Refining a minibinder against the flagellar protein FlgN

The target was the flagellar protein FlgN from Eubacteriales, possibly a single domain of it: MEALELQQALALEKRMYTLLNEAFDISKQLAEAIERGDQVAIRILLSMRREPLENLRKVRHALEEQRDALAPAQARQLAELLNGAAAVGKEEERLAEQVALNGRLLKQIVELDRILNQKLGGEKSLYHKKLDTGPSG

The starting design was an 88-residue minibinder: EDDELFSEIKFELLHSYIETLPFLVQHARSKETKRLLLRYFTEMIEGLREELDDDDDDDDDDEERREAIEELEEELQEAIEILKKELR

Structure prediction before any mutation:
Amino acid sequence: MEALELQQALALEKRMYTLLNEAFDISKQLAEAIERGDQVAIRILLSMRREPLENLRKVRHALEEQRDALAPAQARQLAELLNGAAAVGKEEERLAEQVALNGRLLKQIVELDRILNQKLGGEKSLYHKKLDTGPSG
Amino acid sequence: EDDELFSEIKFELLHSYIETLPFLVQHARSKETKRLLLRYFTEMIEGLREELDDDDDDDDDDEERREAIEELEEELQEAIEILKKELR
Repeated sequence: MEALELQQALALEKRMYTLLNEAFDISKQLAEAIERGDQVAIRILLSMRREPLENLRKVRHALEEQRDALAPAQARQLAELLNGAAAVGKEEERLAEQVALNGRLLKQIVELDRILNQKLGGEKSLYHKKLDTGPSG
Repeated sequence: EDDELFSEIKFELLHSYIETLPFLVQHARSKETKRLLLRYFTEMIEGLREELDDDDDDDDDDEERREAIEELEEELQEAIEILKKELR
């Protein structure tokens, strides 16, 4: 791939990193609000999280447009790098490293969201616990 | 009281998640992340199905909630199928 095309993909992946960090920071605040039972904060934070997630969709679209504009061999090379293939050269190493970083960050976000969901519904399913049997309080 | 509050917030969290499903599926690029999402989405769909089975057959609020849960289940099932295909 040409250096310009690698630079464009790297710029998009760096933008993804910024947006993923924004979503992650909001999700961490959401975890704290859930822990303290702050309904107003929870609703605000859920609403705030939508914007970085919508912007991530725009980055996804831009990456697709770049792939669609490339010749088939270059499009395959880009797709392989974006899927975590090992870099062959130094310029490709920067993109591959950013892709891996974004993947780890996304995994952290999903793990946190899974924990949030468990806290809101209990560690087991709501129906497995038979929530009517315990005294409140 | 507390259970009802957390059930509403949990539903809002899950509902906001449905808006991001296409991004998550497309950008879960490693097999490890795809397996994590597959596990999470499977846990979500099992929980939603249990809520549909716990039918407190009552009024319009129950029907609206049921329709929303069924829509979320359909979106999750589609995402699960995509992830399974990609993991082959």

It lay against the target's helices with two of its own. On the first, Ile9, Leu13, Phe23 and Leu24 met nonpolar target side chains, while Glu8 and Glu19 paired with arginines. The second covered the target from Lys107 to Asn117, and Arg29 in the connecting loop reached the target's Glu13. All structures and binding changes here were computed by a model, not measured.

1. The binder bearing Leu24→Arg and Leu37→Phe was predicted to underperform the running best, the starting design. The leucines had rested on the target's Leu106 and Val110, and the variant could not be placed reliably. Charge or extra bulk may have suited this nonpolar patch poorly.

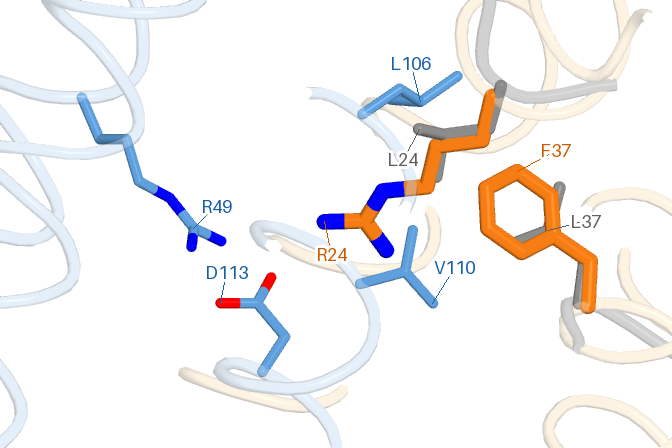
Leu24→Arg and Leu37→Phe overlaid on the earlier pose near target Leu106 and Val110, with old side chains gray, new ones orange and target residues blue. The close-ups each come from a single predicted structure, whose polar contacts are dashed; the text follows the consensus of the predictions, so the two can differ.

2. With Thr20→Leu, Glu43→Pro and Glu50→Gln, predicted affinity fell. Thr20 had touched the target's Leu53 and Glu43 had paired with its Arg114, while Glu50 had no regular partner. The variant's position was uncertain. Proline removes the charge and tends to break helices, making it a plausible but unisolated cause.

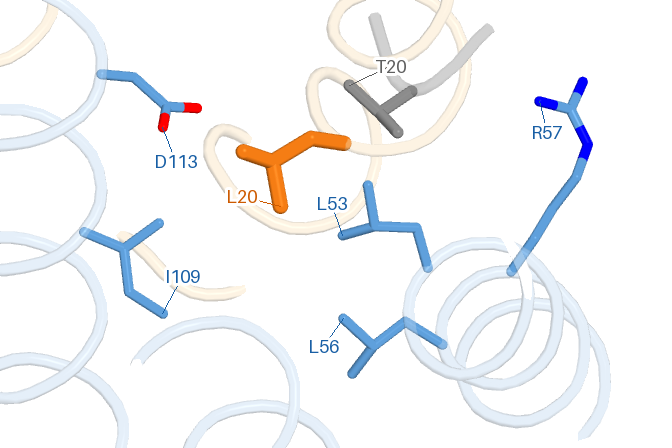
Thr20→Leu near target Leu53, Leu56 and Arg57.

3. Had Leu5→Asn and Glu32→Gln gone ahead, the starting design would have remained the better predicted binder. Leu5 had leaned on the target's Gln39, and Glu32 had formed a salt bridge with its Lys107, which neutral glutamine cannot do. Again, no dependable arrangement emerged.

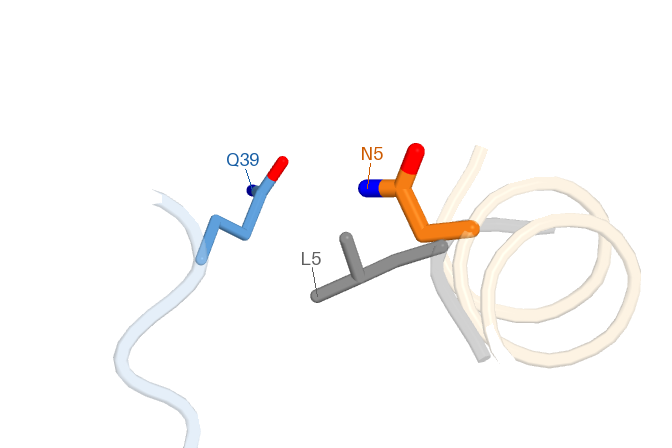
Leu5→Asn overlaid on the earlier pose beside target Gln39.

4. For His27→Leu, Glu43→Asp and Met44→Arg, the model expected binding to rise, and all three were kept. Leu27 retained histidine's contacts with the target's Met16 and Arg60 and added Leu106, a natural partner for a nonpolar side chain. Previously unengaged, position 44 now hydrogen-bonded to the target's Asn117, while the shorter Asp43 lost Arg114. The binder also shifted, so no single replacement could take the credit.

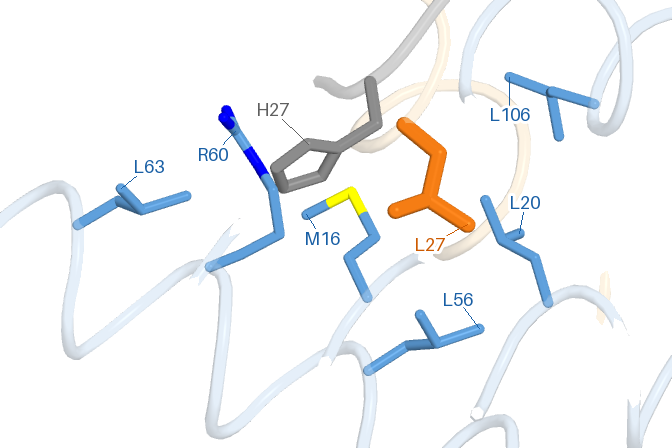
His27→Leu among target Met16, Arg60 and Leu106.

5. Once Gln26→Glu was made, the binder was predicted to grip more tightly, and it became the running best. Glu26 preserved a backbone hydrogen bond with the target's Arg60 and newly lay against Arg57. A negative charge probably suited these arginines, although no salt bridge appeared at this step.

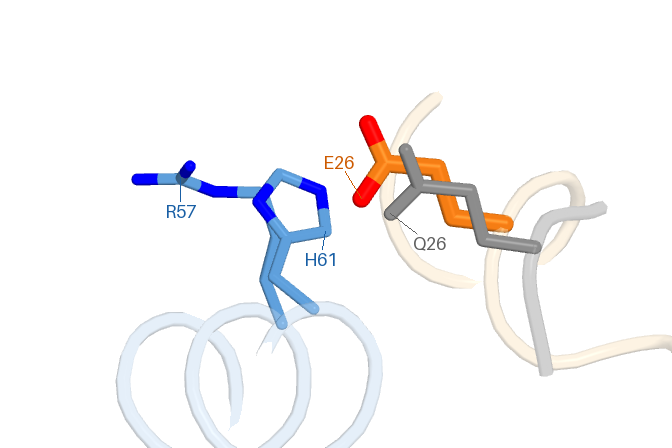
Gln26→Glu near target Arg57 and His61.

6. The binder bearing Leu24→Tyr and Gly47→Ile outperformed the running best in the prediction and replaced it. Where Leu24 had touched the target's Val110, tyrosine also reached Ile109 and Asp113 and hydrogen-bonded to the latter. A ring with a polar tip fits such a mixed surface. Position 47 stayed off the target, though replacing glycine may have steadied the helix.

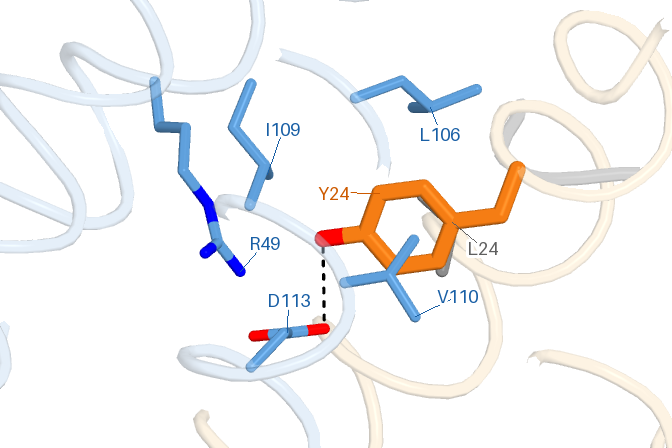
Leu24→Tyr beside target Ile109, Val110 and Asp113.

7. With Asp2→Pro, Ile9→Arg, Leu13→Gln and Tyr17→Glu, predicted affinity rose, and all four were carried forward. Arg9 kept isoleucine's packing on the target's Gln39, Ile42 and Arg43, and added Leu120, a hydrogen bond to Gln39 and a salt bridge to Glu123. Gln13 still touched the target's Leu46 and Leu120 but lost Ile42. Glu17 traded packing on the target's Asp113 and Asn117 for a hydrogen bond to Asn117, and position 2 remained unengaged. Arginine's long stem and charged tip may explain part of the gain.

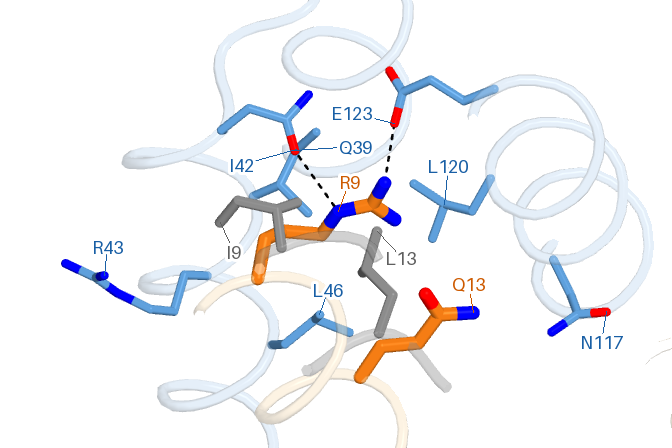
Ile9→Arg and Leu13→Gln near target Gln39, Leu46, Leu120 and Glu123.

8. Had Ser16→Lys, Glu17→Asp, Phe23→Val and Glu51→Gly gone ahead, the running best would have been by far the better predicted binder. Position 16 lost the target's Leu46, position 17 lost its bond to Asn117, and position 23 gave up Leu56 and Arg60. Gly51 lacked glutamate's faint contact with the target's Lys124. The binder shifted as well, leaving the cause unresolved.

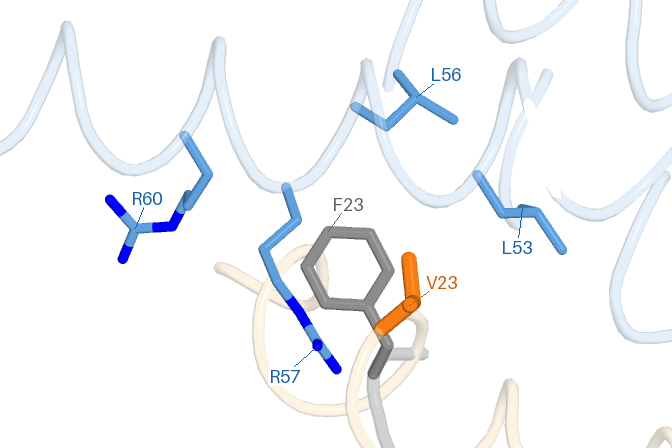
Phe23→Val near target Leu53, Leu56, Arg57 and Arg60.

9. For Leu5→Phe and Lys10→Tyr, the model expected binding to fall. Position 5 moved from the target's Val40 to Gln39, and Tyr10 found no partner where lysine had grazed Lys124. The binder's Glu12 also lost its salt bridge to the target's Arg50. The aromatic rings apparently added bulk without a better fit.

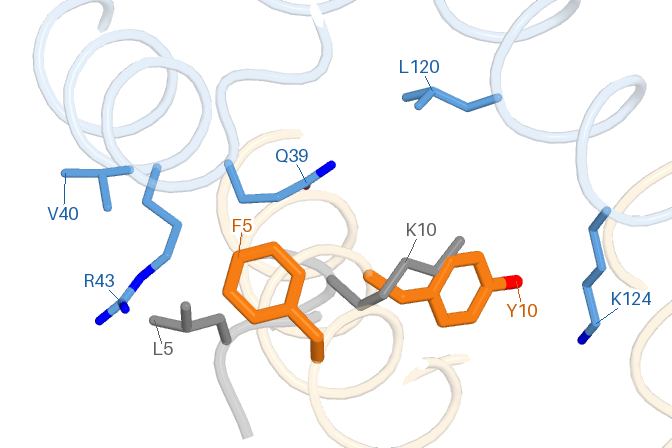
Leu5→Phe and Lys10→Tyr near target Gln39, Val40 and Lys124.

10. Once Leu14→Ser was made, the predicted grip was far looser. Neither side chain held the target, so direct contacts did not explain this. Leucine may have supported the binder's own fold, which would fit the accompanying loss of bonds from Arg9, Glu12 and Glu19 to the target.

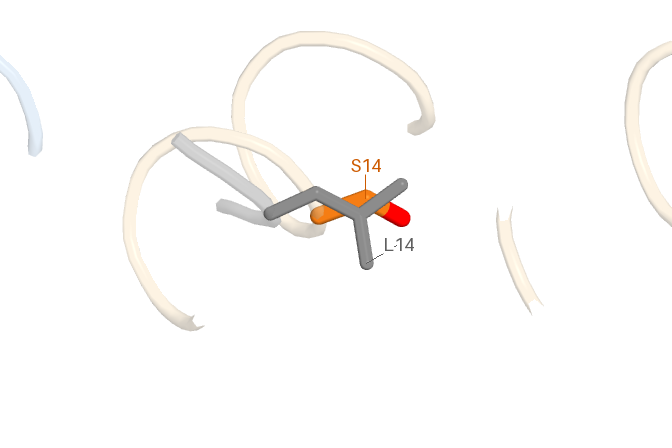
Leu14→Ser, with no target residue close enough to be drawn.

11. The binder bearing Glu51→Asn was predicted to underperform the running best by a wide margin. Glutamate had only brushed the target's Lys124, whereas asparagine hydrogen-bonded to the backbone of Gly121. Elsewhere, the binder's Phe6 lost Lys124 and its Glu12 lost Arg50. Glutamate's charge or helix preference may have mattered, as glycine in step 8 lacked both too, but the local contacts did not account for the drop.

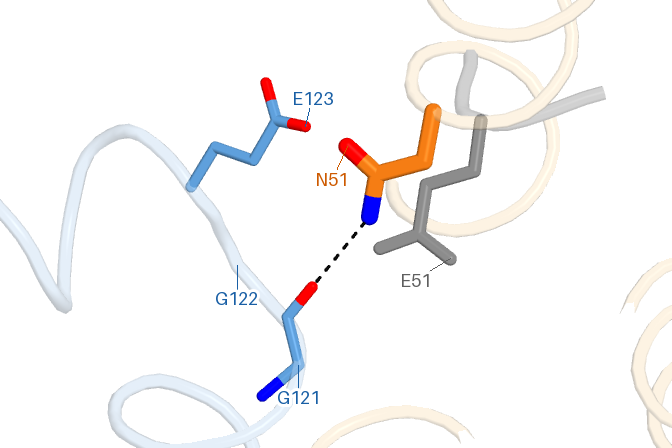
Glu51→Asn near target Gly121 and Glu123, with the old binder overlaid on the new pose.

12. With Asp3→Ser, Leu5→Ala, Arg9→Lys and Glu12→Asp, predicted affinity fell. Ser3 lost a marginal contact with the target's Tyr127, and Ala5 no longer reached Val40. Lys9 merely skimmed the target's Gln39 and Leu120, without arginine's hydrogen bond or salt bridge, while Asp12 paired with Arg43 instead of Arg50. Conserving charge did not conserve contacts, perhaps because reach and shape also counted.

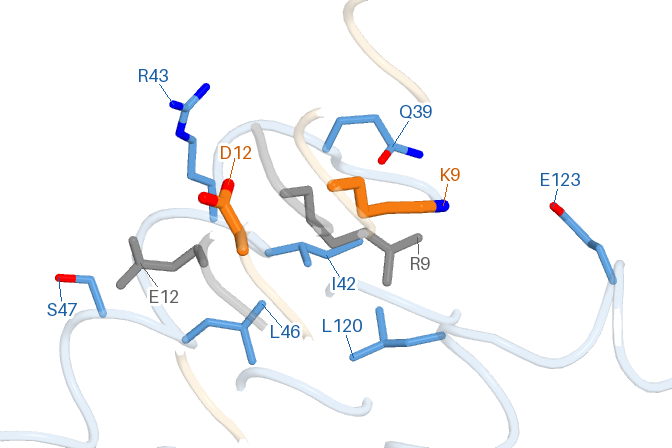
Arg9→Lys and Glu12→Asp near target Gln39, Arg43 and Glu123.

13. Had Arg9→Ser and Asp43→Trp gone ahead, the running best would have been much the stronger predicted binder. Ser9 kept only the hydrogen bond to the target's Gln39. Asp43, which by now paired with the target's Arg114, gave way to a ring lying on Arg114, Asn117 and Gln118. That added surface seemingly could not offset the lost packing and salt bridges.

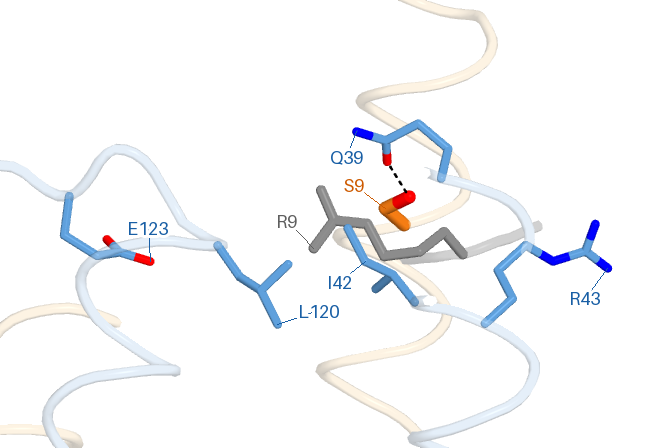
Arg9→Ser near target Gln39, Ile42, Leu120 and Glu123.

14. For Phe23→Val alone, the model expected binding to hold, and the running best stayed unchanged. Valine touched only the target's Leu53, where phenylalanine had also covered Leu56, Arg57 and Arg60. The binder's Leu27 picked up Leu56 and its Glu26 paired with Arg57, possibly compensating. This replacement by itself therefore did not explain step 8.

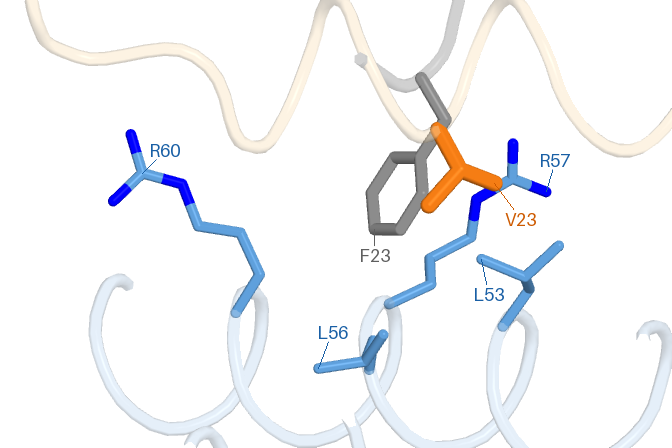
Phe23→Val near target Leu53, Leu56, Arg57 and Arg60.

15. Once Phe23→Tyr, Leu36→Ile and Arg44→Phe were made, the binder was predicted to grip more loosely. Tyr23 exchanged the target's Leu56 and Arg60 for Glu54. Ile36 added the target's Lys107 to Val110 and Glu111, and Phe44 lay on Asn117 as arginine had. The binder's Glu12 and Glu26 lost salt bridges to Arg50 and Arg60, which may have contributed, but no replacement could be singled out.

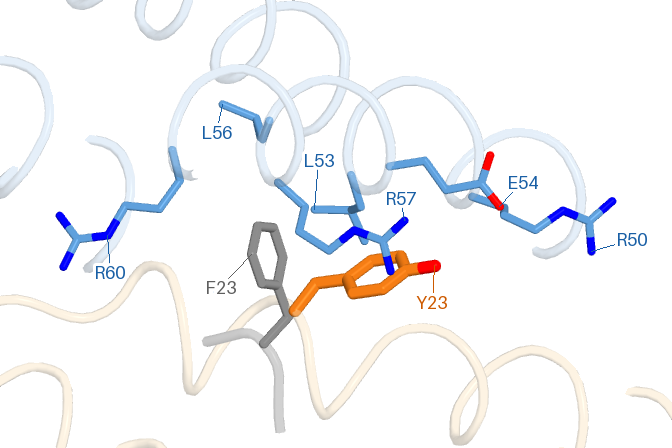
Phe23→Tyr near target Leu53, Glu54, Leu56 and Arg60.

16. The binder bearing Tyr40→Asp fell far short of the running best in predicted binding. Tyrosine had spanned the target's Asp113, Arg114 and Asn117 and hydrogen-bonded to the backbone of Asp113. Aspartate touched only Arg114, forming a salt bridge, and the binder shifted. A charge pair was apparently a poor substitute for the ring's broad coverage.

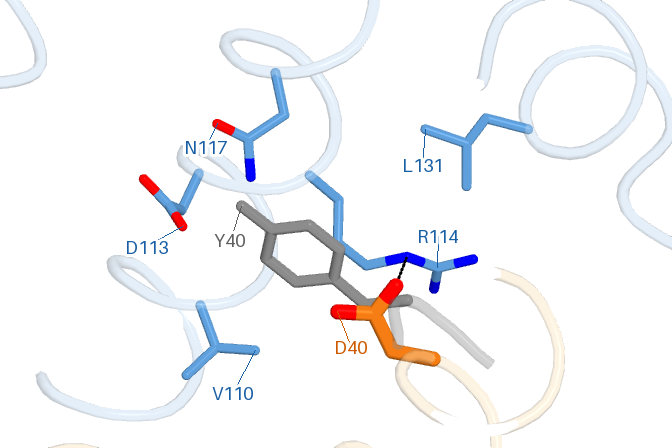
Tyr40→Asp near target Asp113, Arg114 and Asn117.

The best design came from step 7 and carried the replacements of steps 4 through 7. It had a confidently modelled interface and was predicted to bind far better than the start: EPDELFSERKFEQLHSEIETLPFYVELARSKETKRLLLRYFTDRIEILREELDDDDDDDDDDEERREAIEELEEELQEAIEILKKELR

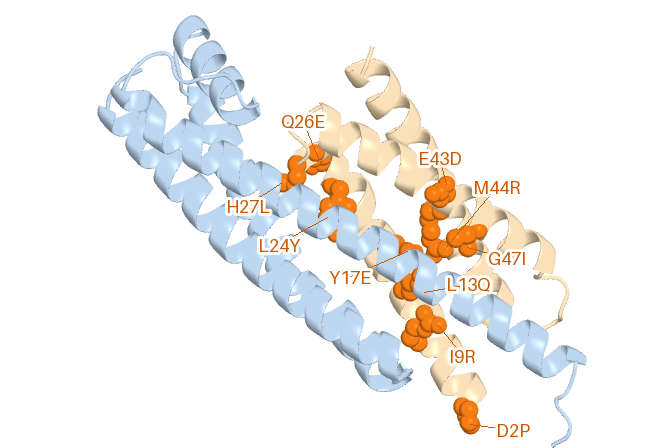
The final complex, with the target pale blue, the binder pale orange and side chains that differ from the start as orange spheres.

The predictions favored a binder that matched this target's mix of nonpolar and charged surfaces. The clearest single-position evidence supported Tyr40 across the target's Asp113 to Asn117 and Glu26 beside its Arg57 and Arg60. Evidence from combined replacements supported Arg9 reaching the target's Gln39 and Glu123, Tyr24 bonding to Asp113, and nonpolar Leu27 on Leu106. The favored design also had acids at positions 8, 12, 19, 32 and 43 facing the target's arginines and Lys107, with leucines at 36 and 37 on Val110. Position 23 accepted either phenylalanine or valine.

The predictions argued against trading Tyr40 for a small acid and, less cleanly, against shortening Arg9 or putting proline within the second helix. They also favored keeping Leu14 and Glu51, where the replacements tried alone were costly even though these residues made little or no contact with the target.